User: The target is an integral membrane protein from Aspergillus fumigatus.

Target sequence: MSFIPTTLYYASAAIHAVSIPGHVLFGIREVDPAIATIPPSEKHALGKATATTAWDMVNALLAASALLNIQWSRVGVRTLEEKAIIWTTVLAGTFTGWRYFKVRSYAGLGCLWVAPWLTAGAMVYEKLGSAPLSRGHSGHLPIGSVVFHRFRAPSAICVLRWKSKYHTGFASEISGI

Starting minibinder: NEIEEEILELEAAIPLVQFMAAGIIITFQDDPDGDAGQKIVDITEVVAEKAVEFLEEKLEEKEEELEKELQ

Folding the sequences together gives this model.
Amino acid sequence: MSFIPTTLYYASAAIHAVSIPGHVLFGIREVDPAIATIPPSEKHALGKATATTAWDMVNALLAASALLNIQWSRVGVRTLEEKAIIWTTVLAGTFTGWRYFKVRSYAGLGCLWVAPWLTAGAMVYEKLGSAPLSRGHSGHLPIGSVVFHRFRAPSAICVLRWKSKYHTGFASEISGI
Amino acid sequence: NEIEEEILELEAAIPLVQFMAAGIIITFQDDPDGDAGQKIVDITEVVAEKAVEFLEEKLEEKEEELEKELQ
């Protein structure tokens, strides 16, 4: 396995591992006090226990994710189930992390956005590097042309209609990133 | 201003869906896992296309809403 995927998997593992102390501290500072405002009663006992259990169990998931990324940094992603774990995590992290982004809470985005996308990027890079025919003769990755071709028909119609409406603004919007 | 924020979110969501779909397709397309990998690719292509169509429709609706509000 080359240097780039190894480094990306390891960085993802480090973010998951560092997120454990951060998750514990956030629980102490924000979650535990909020739960404590709920009256101690038989009616609320289950809800309080469930919330606390869910929060604490995330530490186990962060540890498992760190260990999986360490394993992947050594031997790569191999099985259908491992690929599915990675993309499930990316999808869930991206959309649930958007909620935090909208309220300007950025600390959790390390494990919700950055780490899952590092893992997915490492896997995709590894997959493209192991497919010699897909690299072509010059060693360039044809990924953009293949992906663009598969989704081009609807996007091309949309782009042409968009260009007709916003002729002078299209390139500047893309370049203004 | 709220309409403009929704437009920006919709504009970002379209390439994000396409980028995720591309990553999924690349991950599973050369997989020797047989029919399961190919089914994931086929489903991903359909779902991504429909999601983009839906997002493009919503984007057009919000752009028209913005034009009316600016008049």

Expert: Every structure and effect described here is a computed prediction, not a measurement.

User: With the starting binder as the reference, would I40→L/E67→R help or hurt the interaction?

Expert: Neither, by the prediction, so the reference stands. In the binder's second helix, leucine meets target L80 as the similarly hydrophobic isoleucine does, and position 67 has no steady partner either way. The pose shifts, and binder E45 loses its salt bridge to target R150 at no evident net cost.

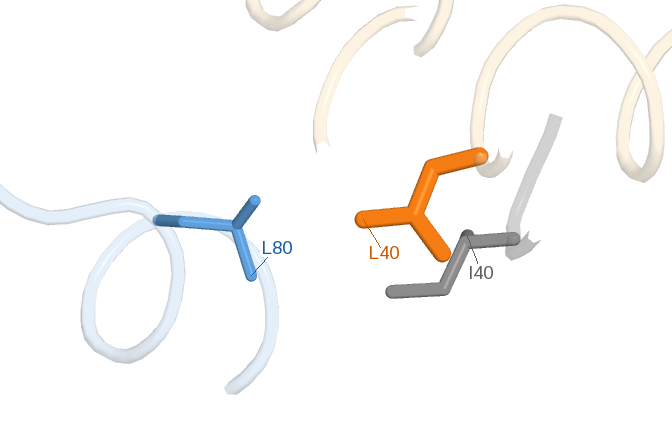
I40→L beside target L80, with the old side chain gray, the new one orange and target residues blue. Dashes in these pictures mark polar contacts in a single prediction; the text goes by what most predictions agree on, which may be fewer bonds.

User: What's the binding outcome of E9→R/F28→V?

Expert: A large predicted reduction, with no reliable pose. In the reference's first helix, E9 lies against target W98 and pairs with K102, while F28 covers target L80 and K83. Arginine could repel K102 and valine offers less surface, so either may be responsible.

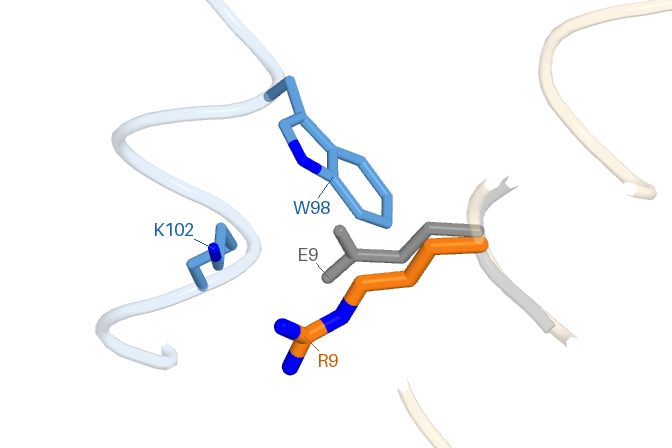
E9→R near target W98 and K102, overlaid on the reference pose.

User: Is L16→M/D31→R likely to hurt the interaction?

Expert: Yes, it likely hurts badly, leaving the binder's placement uncertain. In the reference, first-helix L16 rests on target W117, and loop residue D31 forms a salt bridge with target K83. Methionine stays hydrophobic, so charge reversal beside K83 is the likelier, though unisolated, cause.

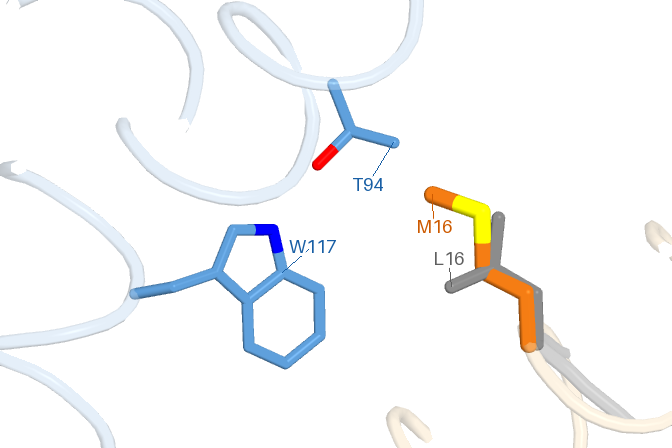
L16→M near target T94 and W117, overlaid on the reference pose.

User: True or false: relative to the reference, Q18→L/D31→Q would favor binding.

Expert: False; predicted binding is about the same, and neither is kept. First-helix Q18 only grazes target F151, whereas leucine settles against it and V147. Binder Q31 replaces the salt bridge to target K83 with a hydrogen bond. A neutral partner may suffice there, or the leucine may offset a loss.

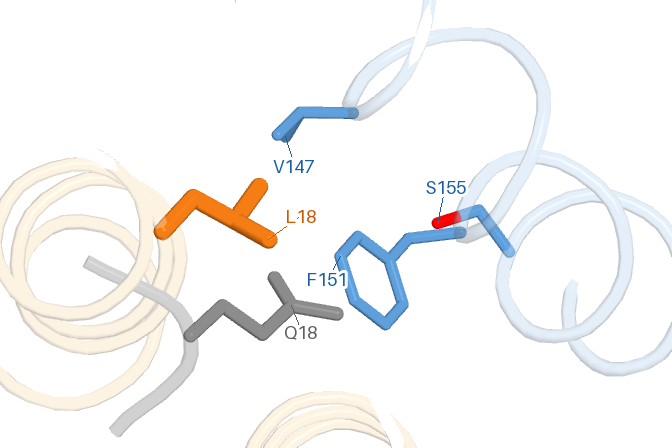
Q18→L with target V147, F151 and S155.

User: Would A36→V/E60→L hurt how this binder sticks?

Expert: No, no real effect is predicted, so the reference stays. Valine turns a glancing touch on target L80 into fuller hydrophobic contact, while position 60, also in the second helix, remains unengaged. Binder A48 leaves target F151 as the pose shifts.

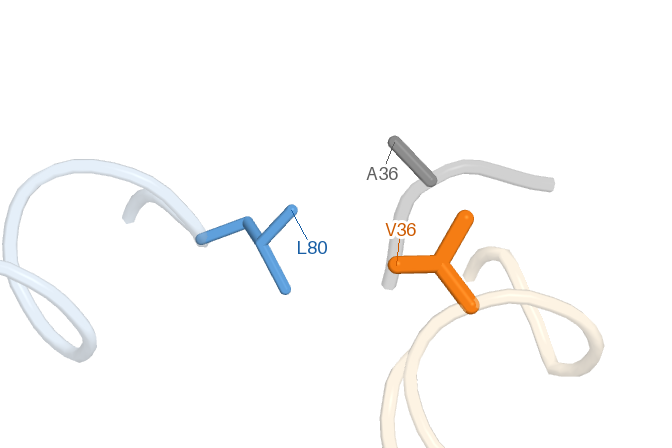
A36→V beside target L80.

User: Would T27→I/E63→F help or hurt?

Expert: Hurt, severely, in the prediction, and no dependable pose emerges. The reference's first-helix T27 sits among target K83, W87 and M123 and hydrogen-bonds to W87. Isoleucine lacks the hydroxyl and adds bulk. Second-helix E63 has no steady partner, which points to position 27 without proving it.

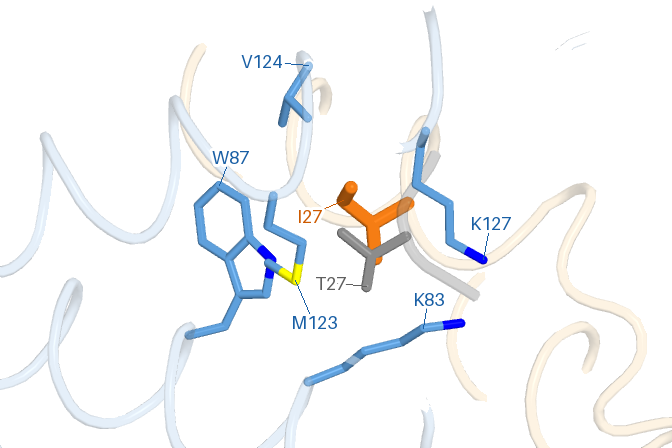
T27→I with target K83, W87, M123, V124 and K127.

User: What does E11→D/G23→D/F28→A do to binding?

Expert: It brings a large predicted reduction, without a trustworthy pose. All lie in the first helix, where E11 has no steady contact and G23 skims target W87 and V124. Aspartate at 23 could force a charge against that nonpolar surface, while alanine at 28 removes the ring covering target L80 and K83.

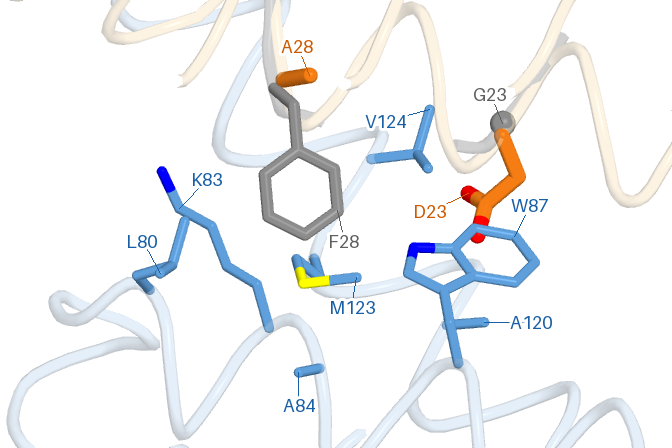
F28→A and G23→D overlaid on the reference pose, near target L80, K83, W87 and V124.

User: Is M20→K/D33→E/E49→G likely to weaken the interaction?

Expert: Yes, the prediction is much worse, and the pose is unresolved. In the reference, first-helix M20 nestles against target L91 and W117, loop residue D33 touches target L80, and E49 has no steady partner. Lysine plausibly suits that hydrophobic patch poorly, though glycine could also loosen the second helix.

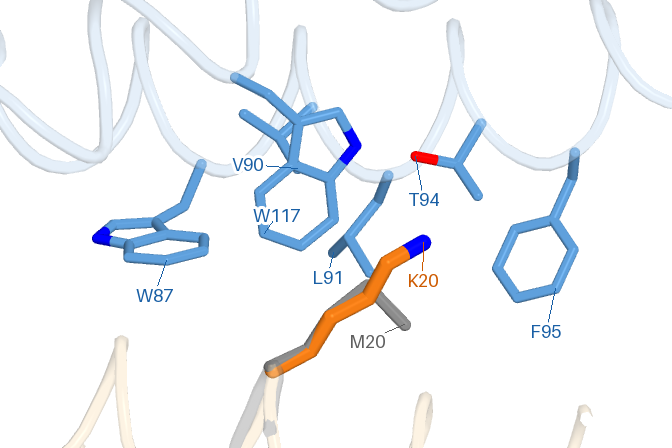
M20→K overlaid on the reference pose, near target W87, L91 and W117.

User: True or false: I25→D/D30→Y would favor binding.

Expert: False; predicted binding hardly moves, and the reference stays. First-helix position 25 gives up target F151 and merely brushes V146. In the loop, tyrosine reaches target A131, where D30 only grazes K127. The binder repositions, perhaps accommodating the new charge that way.

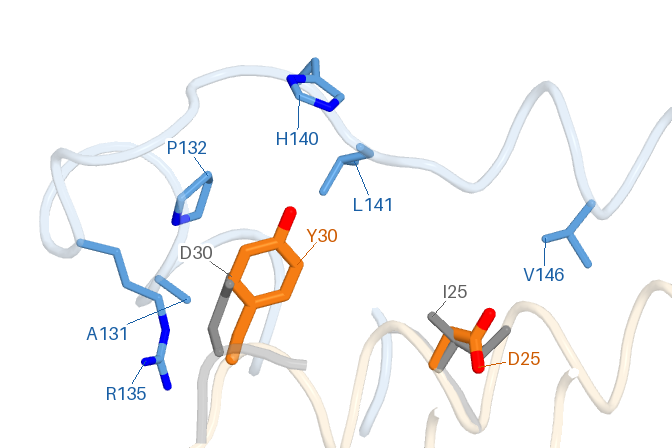
D30→Y and I25→D near target A131 and V146, with the old binder overlaid on the new pose.

User: Would A21→V/I26→E/D31→S hurt how it sticks?

Expert: Yes, it's predicted to hurt. In the first helix, V21 keeps alanine's contact with target F151, while position 26 trades target I143 for L128 and a backbone hydrogen bond to K127. Binder S31 hardly reaches target K83. Losing that pairing, or placing a charge against L128, could explain the decline.

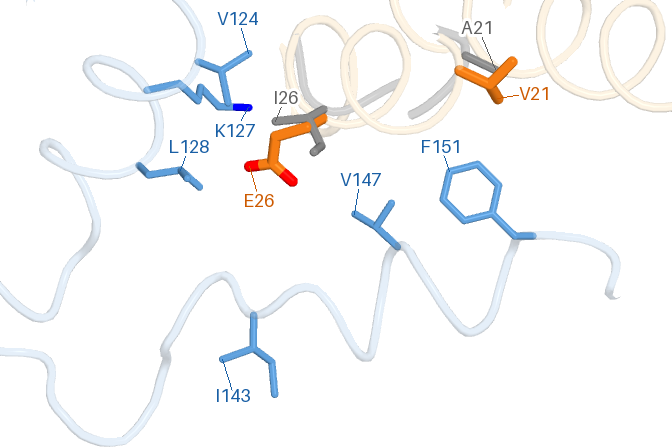
I26→E and A21→V with target K127, L128, I143 and F151.

User: Would the loop substitutions D30→E/D33→F help or hurt?

Expert: Hurt, according to the prediction. Binder E30 makes fuller contact with target K127, but F33 loses the aspartate's contact with target L80. In the shifted pose, binder T27 no longer nestles against target K83 and W87. That also happens with I25→D/D30→Y, so it cannot alone explain the drop.

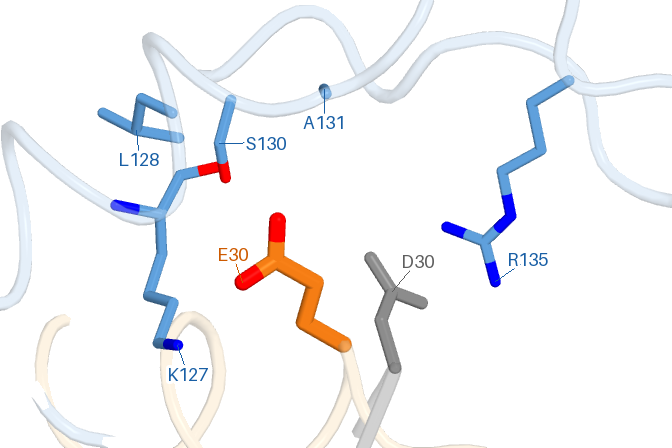
D30→E near target K127, L128 and R135.

User: What's the binding outcome of Q29→K/E49→T?

Expert: A predicted improvement, making this the new reference. Position 29, late in the first helix, goes from no steady contact to a backbone hydrogen bond with target K127, and binder T27 gains one too. Position 49 stays unengaged. The benefit may come from the shifted pose, and neither substitution can be credited alone.

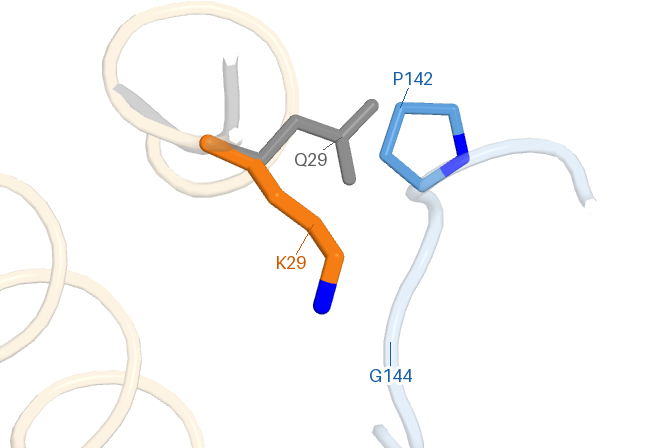
Q29→K near target P142 and G144, with the old binder overlaid on the new pose.

User: Is E4→D/I25→F likely to hurt?

Expert: No, predicted binding stays about level, and neither is carried forward. In this reference, first-helix E4 forms a salt bridge with target R161; the shorter aspartate merely touches R161 and C158. Binder F25 contacts target L141, P142 and V147, where isoleucine only skims P142 and V146. Gain and loss may cancel.

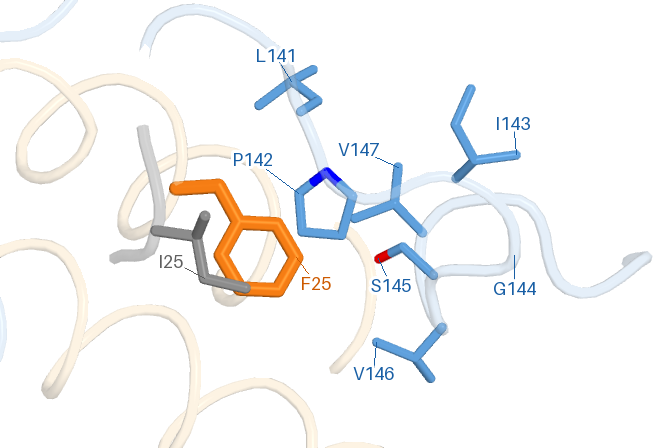
I25→F with target L141, P142, V146 and V147.

User: True or false: L16→T/A22→I/I24→M would favor binding.

Expert: True, as predicted, and this variant becomes the reference. Along the first helix, T16 largely withdraws from target W117, I22 reaches target I143 where alanine has no steady partner, and M24 retains target W87. The pose shifts, bringing binder M20 onto W87 and binder I26 onto target V124. Better hydrophobic fit is a plausible explanation, though no substitution is isolated.

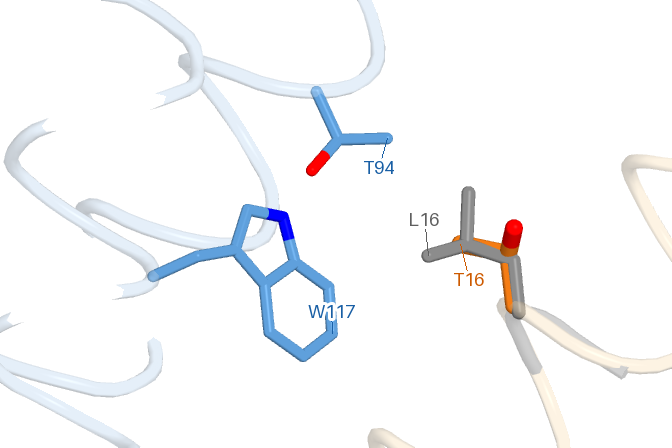
L16→T near target T94 and W117, with the old binder overlaid on the new pose.

User: Would I26→L/F28→I hurt how it sticks?

Expert: Yes, it's predicted to hurt greatly. Binder position 26 leaves target V124 and L128 for I143. Binder F28 spans target L80, K83, A84 and W87, but isoleucine keeps only L80, and binder M20 also loses W87. Hydrophobicity alone seems insufficient here; shape probably matters too.

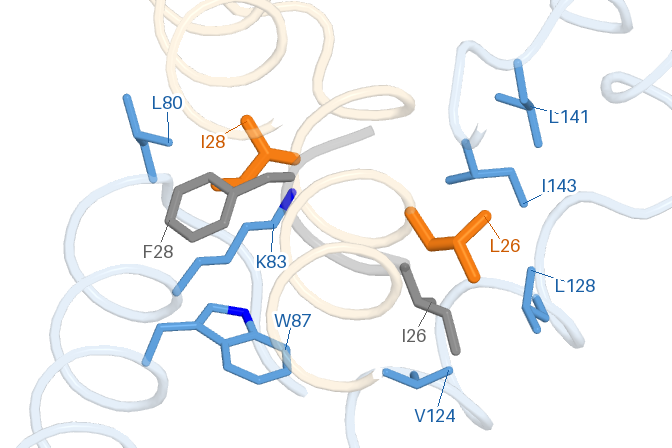
F28→I and I26→L with target L80, K83, W87, V124, L128 and I143.

User: Would G34→E/E45→K help or hurt?

Expert: Help, the prediction says, so both join the reference. In the second helix, position 45 moves from target V146 to I174, lying against it and hydrogen-bonding to its backbone, as lysine's long chain and amino group allow. Binder Q18 gains target F170, and binder I25 gains I174 and I177. E34 has no steady partner but might contribute by stabilizing the helix.

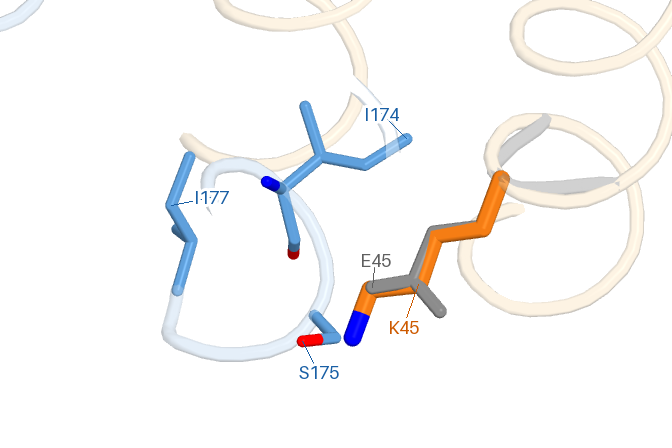
E45→K near target I174, S175 and I177, with the old binder overlaid on the new pose.

User: What's the binding outcome of Q18→K/E60→L?

Expert: No meaningful predicted shift, so the reference stays. Binder K18 keeps target F170 and adds V146, while position 60 exchanges target K165 for W162 and K163. Both sites appear to accept varied chemistry.

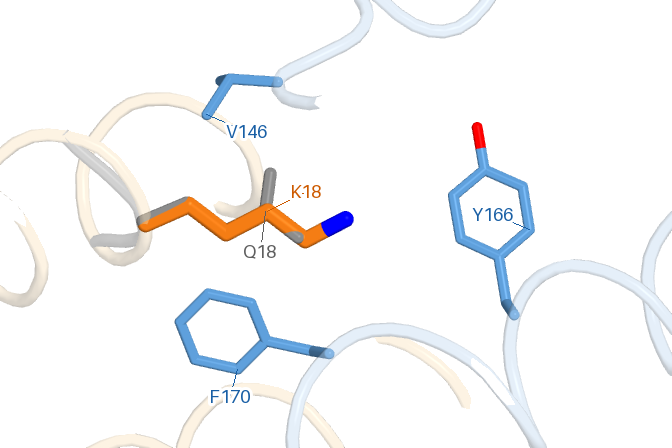
Q18→K near target V146, Y166 and F170, with the old binder overlaid on the new pose.

User: Which design is best overall?

Expert: The one carrying L16→T/A22→I/I24→M/Q29→K/G34→E/E45→K/E49→T. It is predicted to bind far better than the start, with a confidently modelled interface.

Its sequence: NEIEEEILELEAAIPTVQFMAIGMIITFKDDPDEDAGQKIVDITKVVATKAVEFLEEKLEEKEEELEKELQ

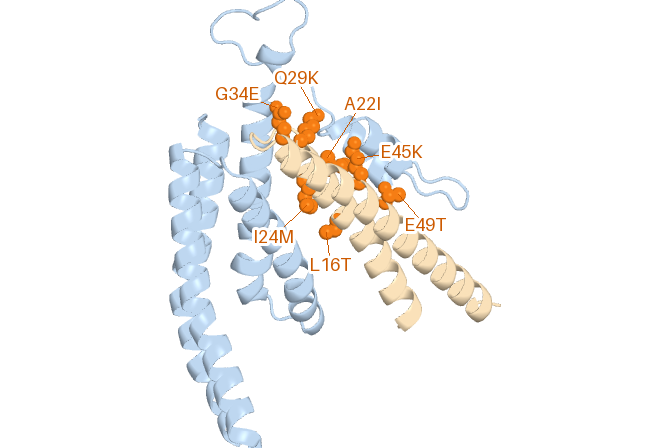
The final complex, with the target pale blue, the binder pale orange and side chains that differ from the start as orange spheres.

User: What does this target want from a binder?

Expert: The predictions favor a largely hydrophobic first helix against the target's helices. Flexible methionines at binder positions 20 and 24 meet target W87, with M20 also reaching V90, L91 and W117. Binder F19 covers W117, and binder I26 fits target V124 and L128. The broad ring of binder F28 spans target L80, K83, A84 and W87.

Polar partners frame that core: acidic E9 for target K102, small T27 hydrogen-bonding to target W87, and acidic D31 for target K83, where glutamine also seems tolerable. A further patch places binder Q18, A48 and V52 on target F170, with nonpolar I25 and long-chained K45 on target I174, although positions 18, 25 and 60 appear permissive.

The predictions disfavor variants that shrink F28, replace I26, T27 or D33, put charge at 20 or 23, or set arginine opposite target K83 or K102. Each of those substitutions comes with others, so individual blame remains an inference.